The target is a glutaredoxin family protein from an unclassified Caballeronia.

Target sequence: MRADHAAHFVLYGRAWCHLCEDMRAELEPIAQRFGVAIEWIDIDDDPHLEARYNERVPVLMLDGVEVCEHRLDVDAVLAALASRRS

Starting nanobody sequence: QVKLEESGGGLVQAGGSLRLSCAASGRTISIFAMGWFRQTPGKERELVAAISSKKGITHYADSVKGRFTISRDNAKSTVYLQMNSLKPEDTAVYYCAAKDFTTFEYYWGPGTQVTVSS

Computed backbone of the complex, before any changes:
């Protein structure tokens, strides 16, 4: 029997984005430690996403709920992960 | 892995046109965001034109809007930069770049020189 509904992060970003690279680098070890996948979304590939997120990128979601934007907020990430497991 | 190689650079008079090509090998480029950057000595590389990963939505630096056009031919694994109405300030080394969103890695070509004389 396998778990069908594992948590995952979604990172909205751009290809040519230094802050996006920084957030990924900081998030990766946390995601690995907790066994949570990271999905990247290119907002420039969708006009609705571009309009919504634009200069806000990178924007980090956990299971559809915004956790932080621009820079990784480690405490917010850990709190969001803890809330999900309870 | 993907390997990128630019071609089509050279010397051209102001007002002229050049078409740069960026050939990709190793993997298909249909899943990559693609971009053209340029660099002059002593300055950082600047984004000139970009095309998004799947739907091919384009973006241009203000300095080249209306003069340059980026395009992608996935069947040939090639990205183009059509450069019209060239100016001496367009002189630079032009680099092709690819961004793989699954690994979040960049790939760069070795660059091609474009020189625009007055």
């Amino acid at each position: 029997m396998r778990a069908d509904h594992a948590a995952h992060f979604v990172l909205y970003g751009r290809a040519w984005c230094h802050l996006c690279e920084d957030m990924r680098a900081e998030l990766e070890p946390i995601a690995q430690r907790f066994g949570v996948a990271i999905e990247w979304i290119d907002i420039d590939d969708d006009p609705h996403l571009e309009a919504r997120y634009n200069e806000r990128v990178p924007v980090l979601m956990l299971d559809g709920v915004e956790v932080c934007e621009h820079r990784l907020d480690v405490d917010a990430v850990l709190a969001a992960l803890a809330s999900r497991r309870s | 892995q993907v390997k990128l190689e630019e071609s089509g650079g050279g010397l051209v008079q102001a007002g002229g046109s050049l078409r740069l090509s960026c050939a990709a090998s190793g993997r298909t480029i249909s899943i990559f965001a693609m971009g053209w950057f340029r660099q002059t000595p002593g300055k950082e590389r600047e984004l000139v034109a970009a095309i998004s990963s799947k739907k091919g939505i384009t973006h241009y630096a203000d300095s080249v809007k209306g003069r340059f056009t980026i395009s992608r031919d996935n069947a040939k694994s090639t990205v183009y930069l059509q450069m019209n109405s060239l100016k001496p300030e367009d002189t630079a080394v032009y680099y092709c770049a690819a961004k793989d969103f699954t690994t979040f890695e960049y790939y760069w070509g070795p660059g091609t020189q474009v020189t625009v004389s007055s």

All structures here are computed, so every effect on binding is a prediction, not a measurement.

## Candidate 1

Could you say whether K55→R with K99→L in the nanobody is favourable for binding?

Yes, it is predicted to be, and this design becomes the baseline. In CDR2, R55 keeps the backbone hydrogen bond to target D45 and adds a bond to D44's backbone, contact with P47 and a salt bridge to E50. In CDR3, hydrophobic L99 reaches target W40 as well as A15 and W16. Either substitution could drive the gain.

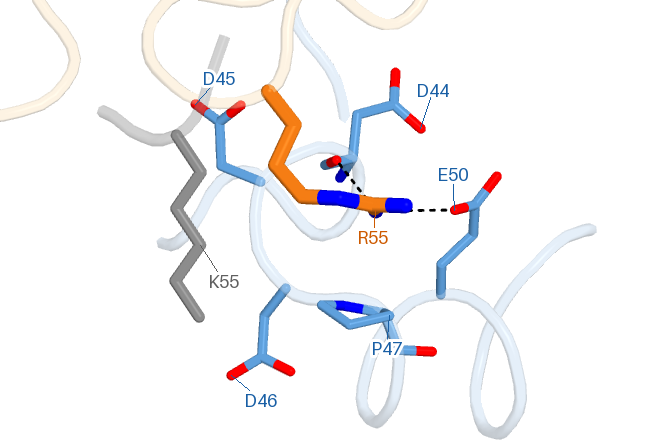
Binder K55→R, old side chain gray and new orange, with target D44, D45, P47 and E50 in blue. These views use one predicted model apiece and draw its polar contacts as dashes; the text follows the consensus of the predictions, so the two can differ.

## Candidate 2

How does the L99→M, F104→W variant bind compared with the baseline?

Far more weakly, by prediction. Binder M99 loses target A15, while the larger W104 adds target I38 to R24 and W40. Leucine may fit this patch better than flexible methionine.

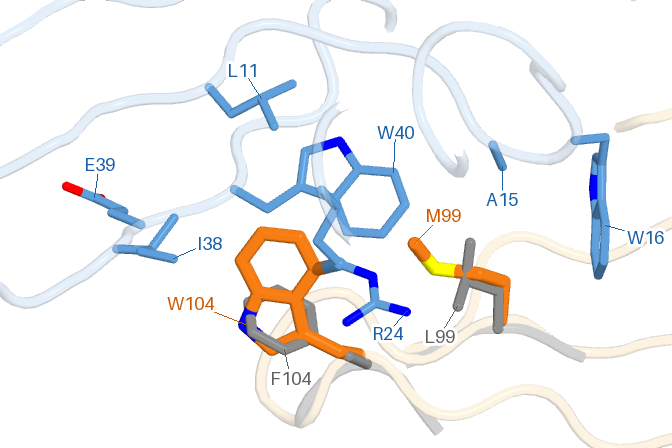
Binder L99→M and F104→W with target A15, W16, R24, I38 and W40.

## Candidate 3

Which binds more strongly, K54→Y with I57→R or the baseline?

The baseline, by a wide predicted margin. Its K54 lies against target D45 and its I57 against D44. The variant cannot be placed reliably, leaving the cause unknown.

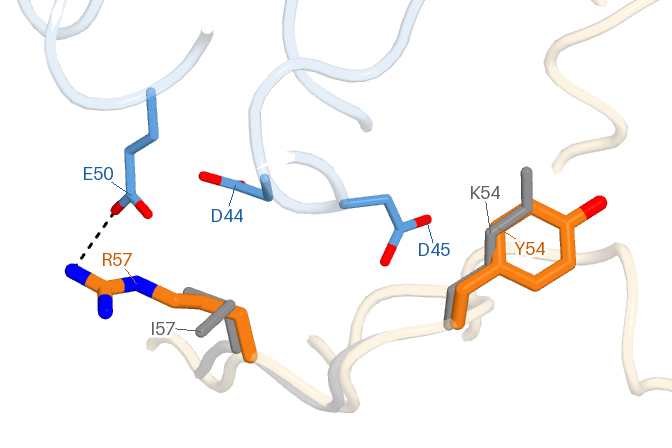
Binder K54→Y and I57→R with target D44, D45 and E50.

## Candidate 4

Were the binder to carry G56→F and Y106→R, how would it fare?

Likely on par with the baseline, which stays. Binder position 56 only grazes target D45 either way. R106 still rests on target W16 and replaces tyrosine's hydrogen bond to E21 with a salt bridge, perhaps an even trade.

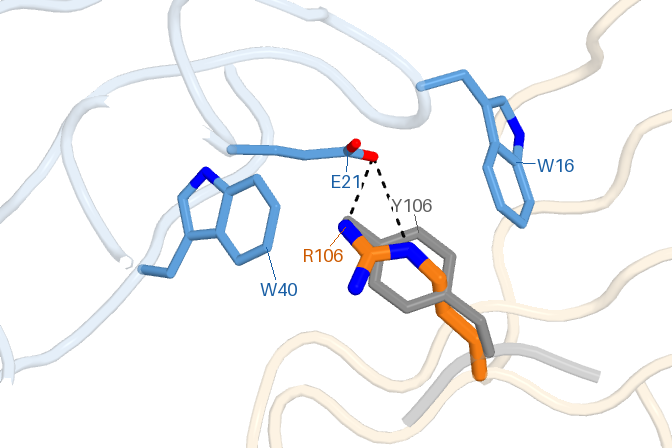
Binder Y106→R with target W16, E21 and W40.

## Candidate 5

Is R55→Y with F101→R a favourable change?

No, the prediction is strongly unfavourable, with no dependable bound structure. The pair removes the charge facing target E50 and the ring lying against target R14, A15, W40, I41 and D42. Either loss might matter.

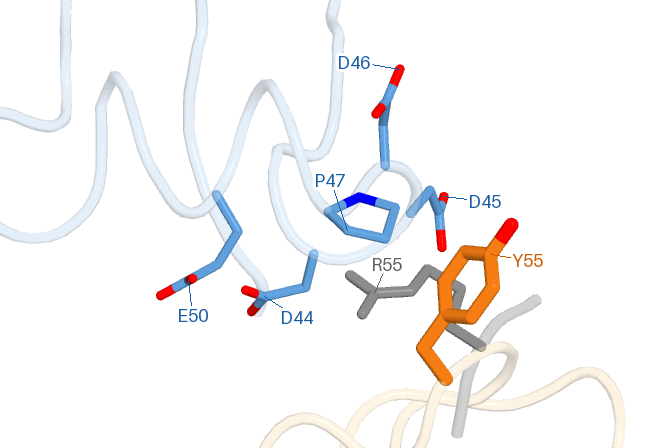
Binder R55→Y with target D44, D45, P47 and E50.

## Candidate 6

How does binding compare after A97→E and F104→Y?

It is predicted to be much weaker. Y104 adds target E21 and E97 hydrogen-bonds to target W16, but the binder's framework residue L47 loses W16. Burying a carboxylate beside that ring may cost more than the bond returns.

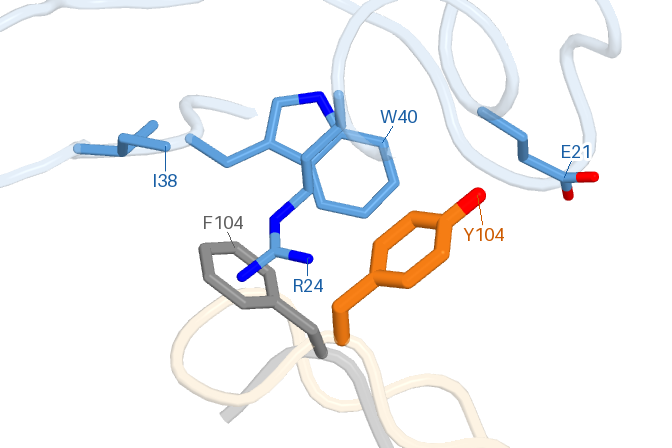
Binder F104→Y with target E21, R24 and W40.

## Candidate 7

Which ranks higher, S53→A with F104→W or the baseline?

The baseline is predicted to bind more strongly. Without a hydroxyl, binder A53 keeps only its backbone bond to target D45. W104 reaches target E21, but binder L99 loses target W40, possibly through crowding.

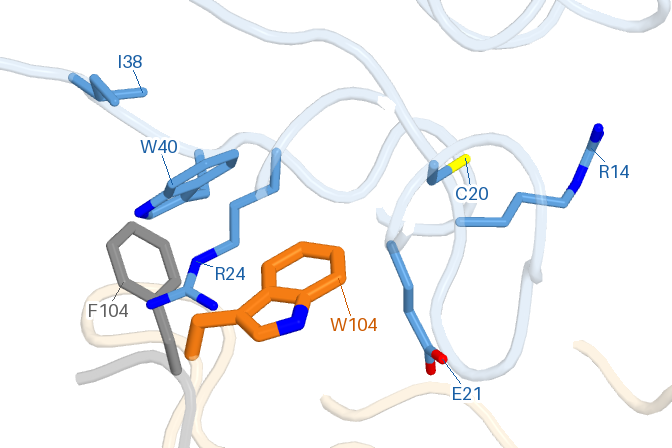
Binder F104→W with target E21, R24 and W40.

## Candidate 8

How would a binder carrying F101→M and T102→R fare?

Better, by prediction, and it becomes the new baseline. M101 keeps target A15, W40 and D42 but gives up R14 and I41. Neither side chain at binder position 102 touches the target consistently. These contacts do not explain the gain.

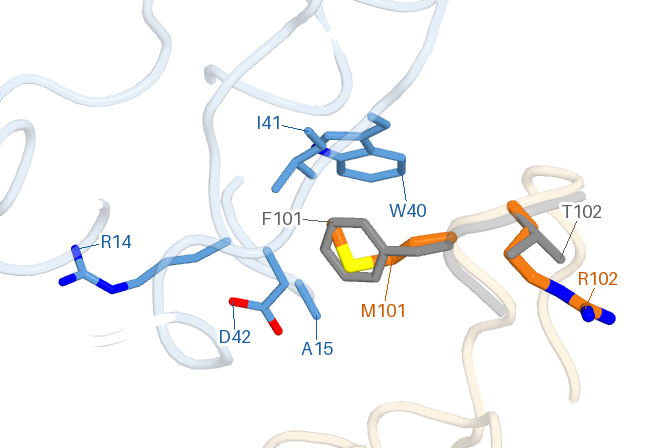
Binder F101→M and T102→R with target R14, A15, W40, I41 and D42.

## Candidate 9

Would you call R55→Y with M101→S favourable?

No, predicted binding is far worse, and the complex is too uncertain to interpret. Tyrosine cannot form arginine's salt bridge to target E50, and serine is probably too small to cover target A15, W40 and D42 as methionine does.

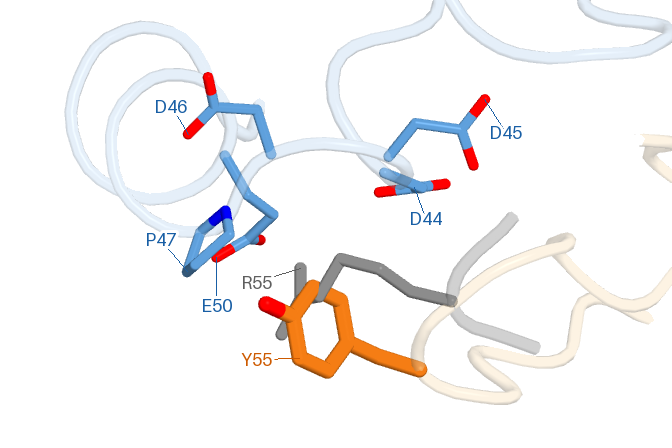
Binder R55→Y with target D44, D45, P47 and E50.

## Candidate 10

How does the R55→N, F104→L variant compare?

It is expected to bind much more weakly, and no convincing arrangement emerges. Short, neutral asparagine offers target E50 no countercharge, and leucine lacks the aromatic face that meets target R24 and W40.

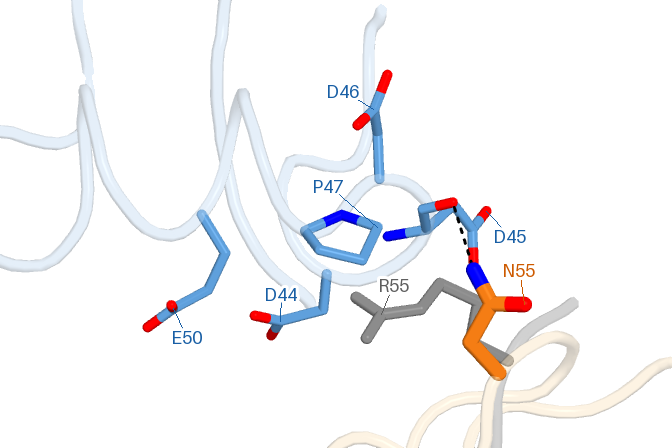
Binder R55→N with target D44, D45, P47 and E50.

## Candidate 11

Between I57→L with L99→M and the baseline, which binds more tightly?

The prediction heavily favours the baseline. L57 adds target D45, but M99 loses target W40. Binder L47 also leaves target W16, and binder S53 and R55 each lose a hydrogen bond, suggesting that even conservative substitutions can shift the wider interface.

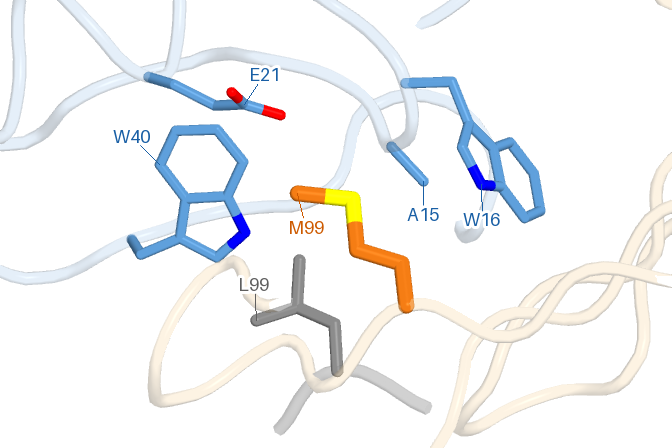
Binder L99→M with target A15, W16 and W40.

## Candidate 12

What if the binder carried R55→E and L99→I?

It would likely fare far worse. E55 loses the links to target E50 and the D44 backbone, and brings negative charge to an acidic patch. I99, branched nearer the backbone than leucine, keeps target W16 but loses A15 and W40.

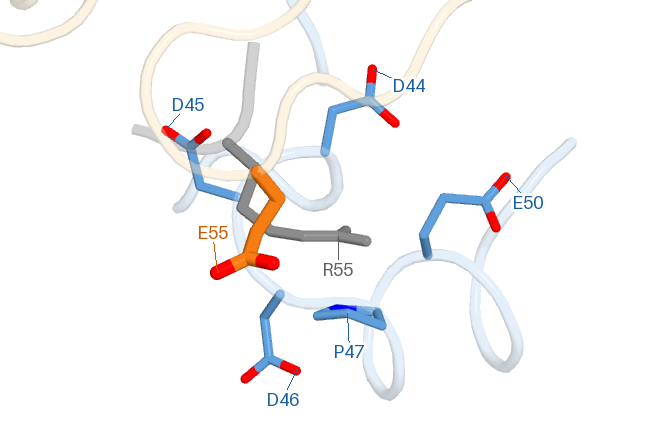
Binder R55→E with target D44, D45, P47 and E50.

## Candidate 13

Do A97→S and A98→L favour binding?

No, they are predicted to harm it greatly. S97 hydrogen-bonds to target W16, which binder position 98 still only brushes. Meanwhile binder L47 loses W16, and R55 loses its bonds to target D44 and E50. Those losses may outweigh the new bond.

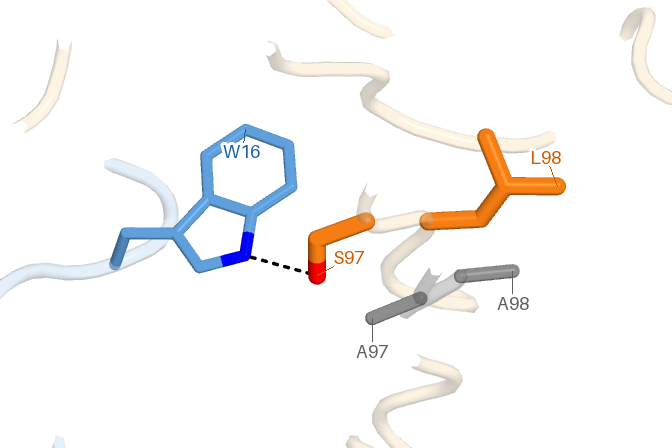
Binder A97→S and A98→L with target W16.

## Candidate 14

How well does the G35→S, L99→K variant bind?

Far more weakly than the baseline, by prediction, with no trustworthy placement. Serine adds bulk where binder G35 skims target W16, and lysine returns a charge to where leucine covers target A15, W16 and W40. Either could disturb this nonpolar patch.

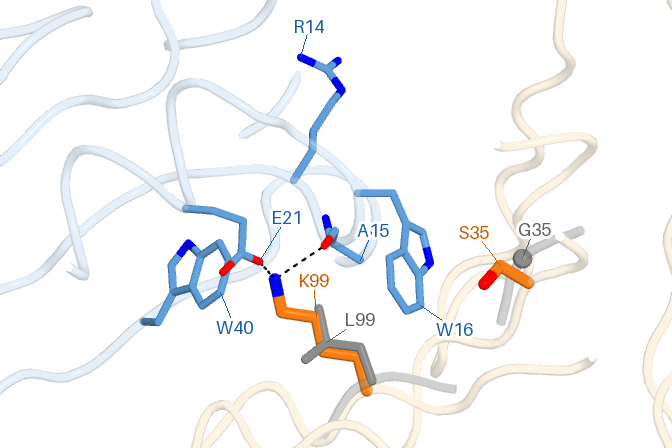
Binder G35→S and L99→K with target A15, W16 and W40.

## Candidate 15

How does R55→S with L99→A rank against the baseline?

The baseline's predicted binding is much stronger. S55 preserves the hydrogen bonds to target D44 and D45 but loses P47 and E50, while A99 retains only target W16. Both side chains seem too short.

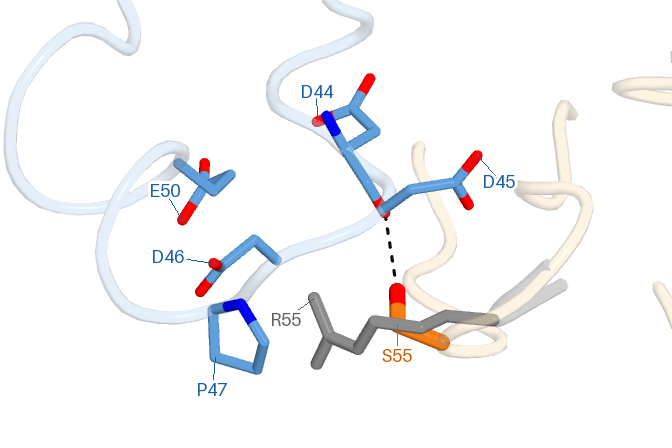
Binder R55→S with target D44, D45, P47 and E50.

## Candidate 16

Were F104→W and Y106→S introduced, how would the binder do?

Likely worse. S106 gives up tyrosine's contact with target W16 and its hydrogen bond to E21. W104 spreads onto target C20 and E21, but binder L99 and M101 both lose target W40, so the bigger ring apparently fails to compensate.

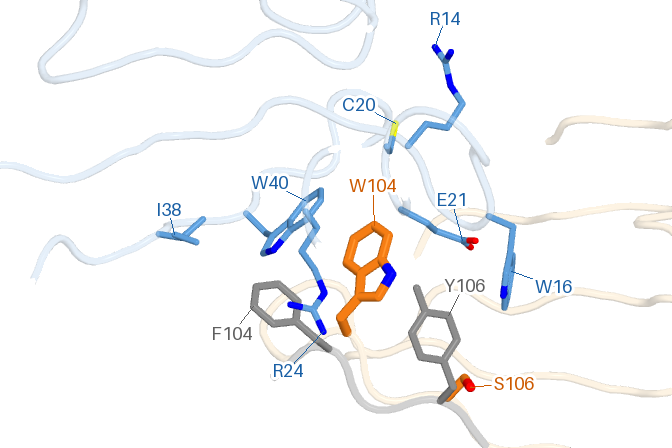
Binder F104→W and Y106→S with target W16, C20, E21, R24 and W40.

## Candidate 17

Could you say whether A98→S with F104→Y helps binding?

No, it is modelled as very unfavourable. Binder position 98 still hardly meets target W16. Y104 gains target E21 while binder L99 loses target W40, small shifts that do not fully explain so large a drop.

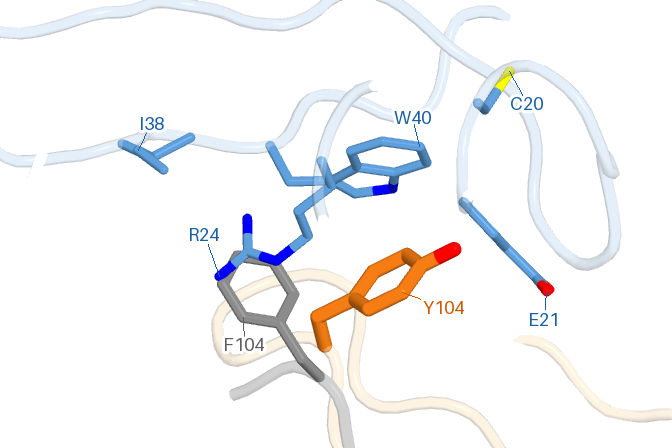
Binder F104→Y with target E21, R24 and W40.

## Candidate 18

How does binding with S53→G and A98→V compare with the baseline's?

It is computed to be far weaker, and the bound geometry is uncertain. Glycine removes the hydroxyl that bonds to target D45 and may loosen CDR2, while valine adds bulk near target W16.

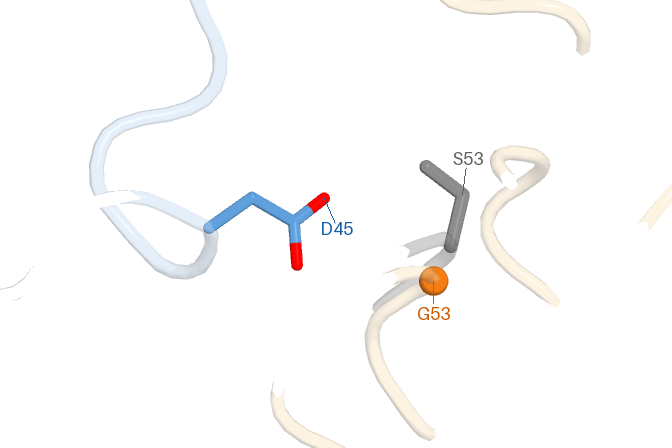
Binder S53→G with target D45.

## What does this target want from a binder?

The best design is candidate 8, carrying K55→R, K99→L, F101→M and T102→R. It is predicted to bind far better than the starting nanobody, with moderate confidence in its interface.

Final sequence: QVKLEESGGGLVQAGGSLRLSCAASGRTISIFAMGWFRQTPGKERELVAAISSKRGITHYADSVKGRFTISRDNAKSTVYLQMNSLKPEDTAVYYCAALDMRTFEYYWGPGTQVTVSS

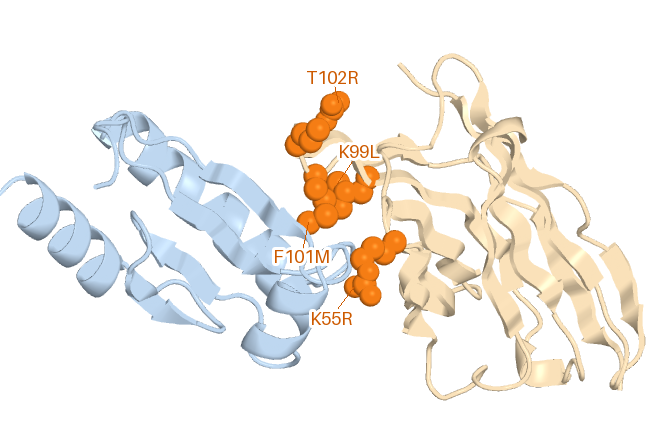
The final complex, target pale blue and binder pale orange, with side chains that differ from the start as orange spheres.

Against the target's acidic D44, D45 and E50, the predictions favour hydrogen bonding and positive charge in CDR2. Binder S52, S53 and K54 engage D45, H59 bonds to D44, and the long R55 reaches E50.

Around target A15, W16 and W40, they favour closely fitted hydrophobic side chains: the binder's framework F37 and L47, small A97, L99 and M101, with F104 spanning target R24 and W40. Binder Y106 links target W16 and E21, a role arginine may also fill.

They disfavour designs that replace R55 or L99, remove the hydroxyl at 53, enlarge F104, make 97 polar, alter A98 or shrink Y106, even when new contacts appear. Because all substitutions come in pairs, each single-position preference remains an inference.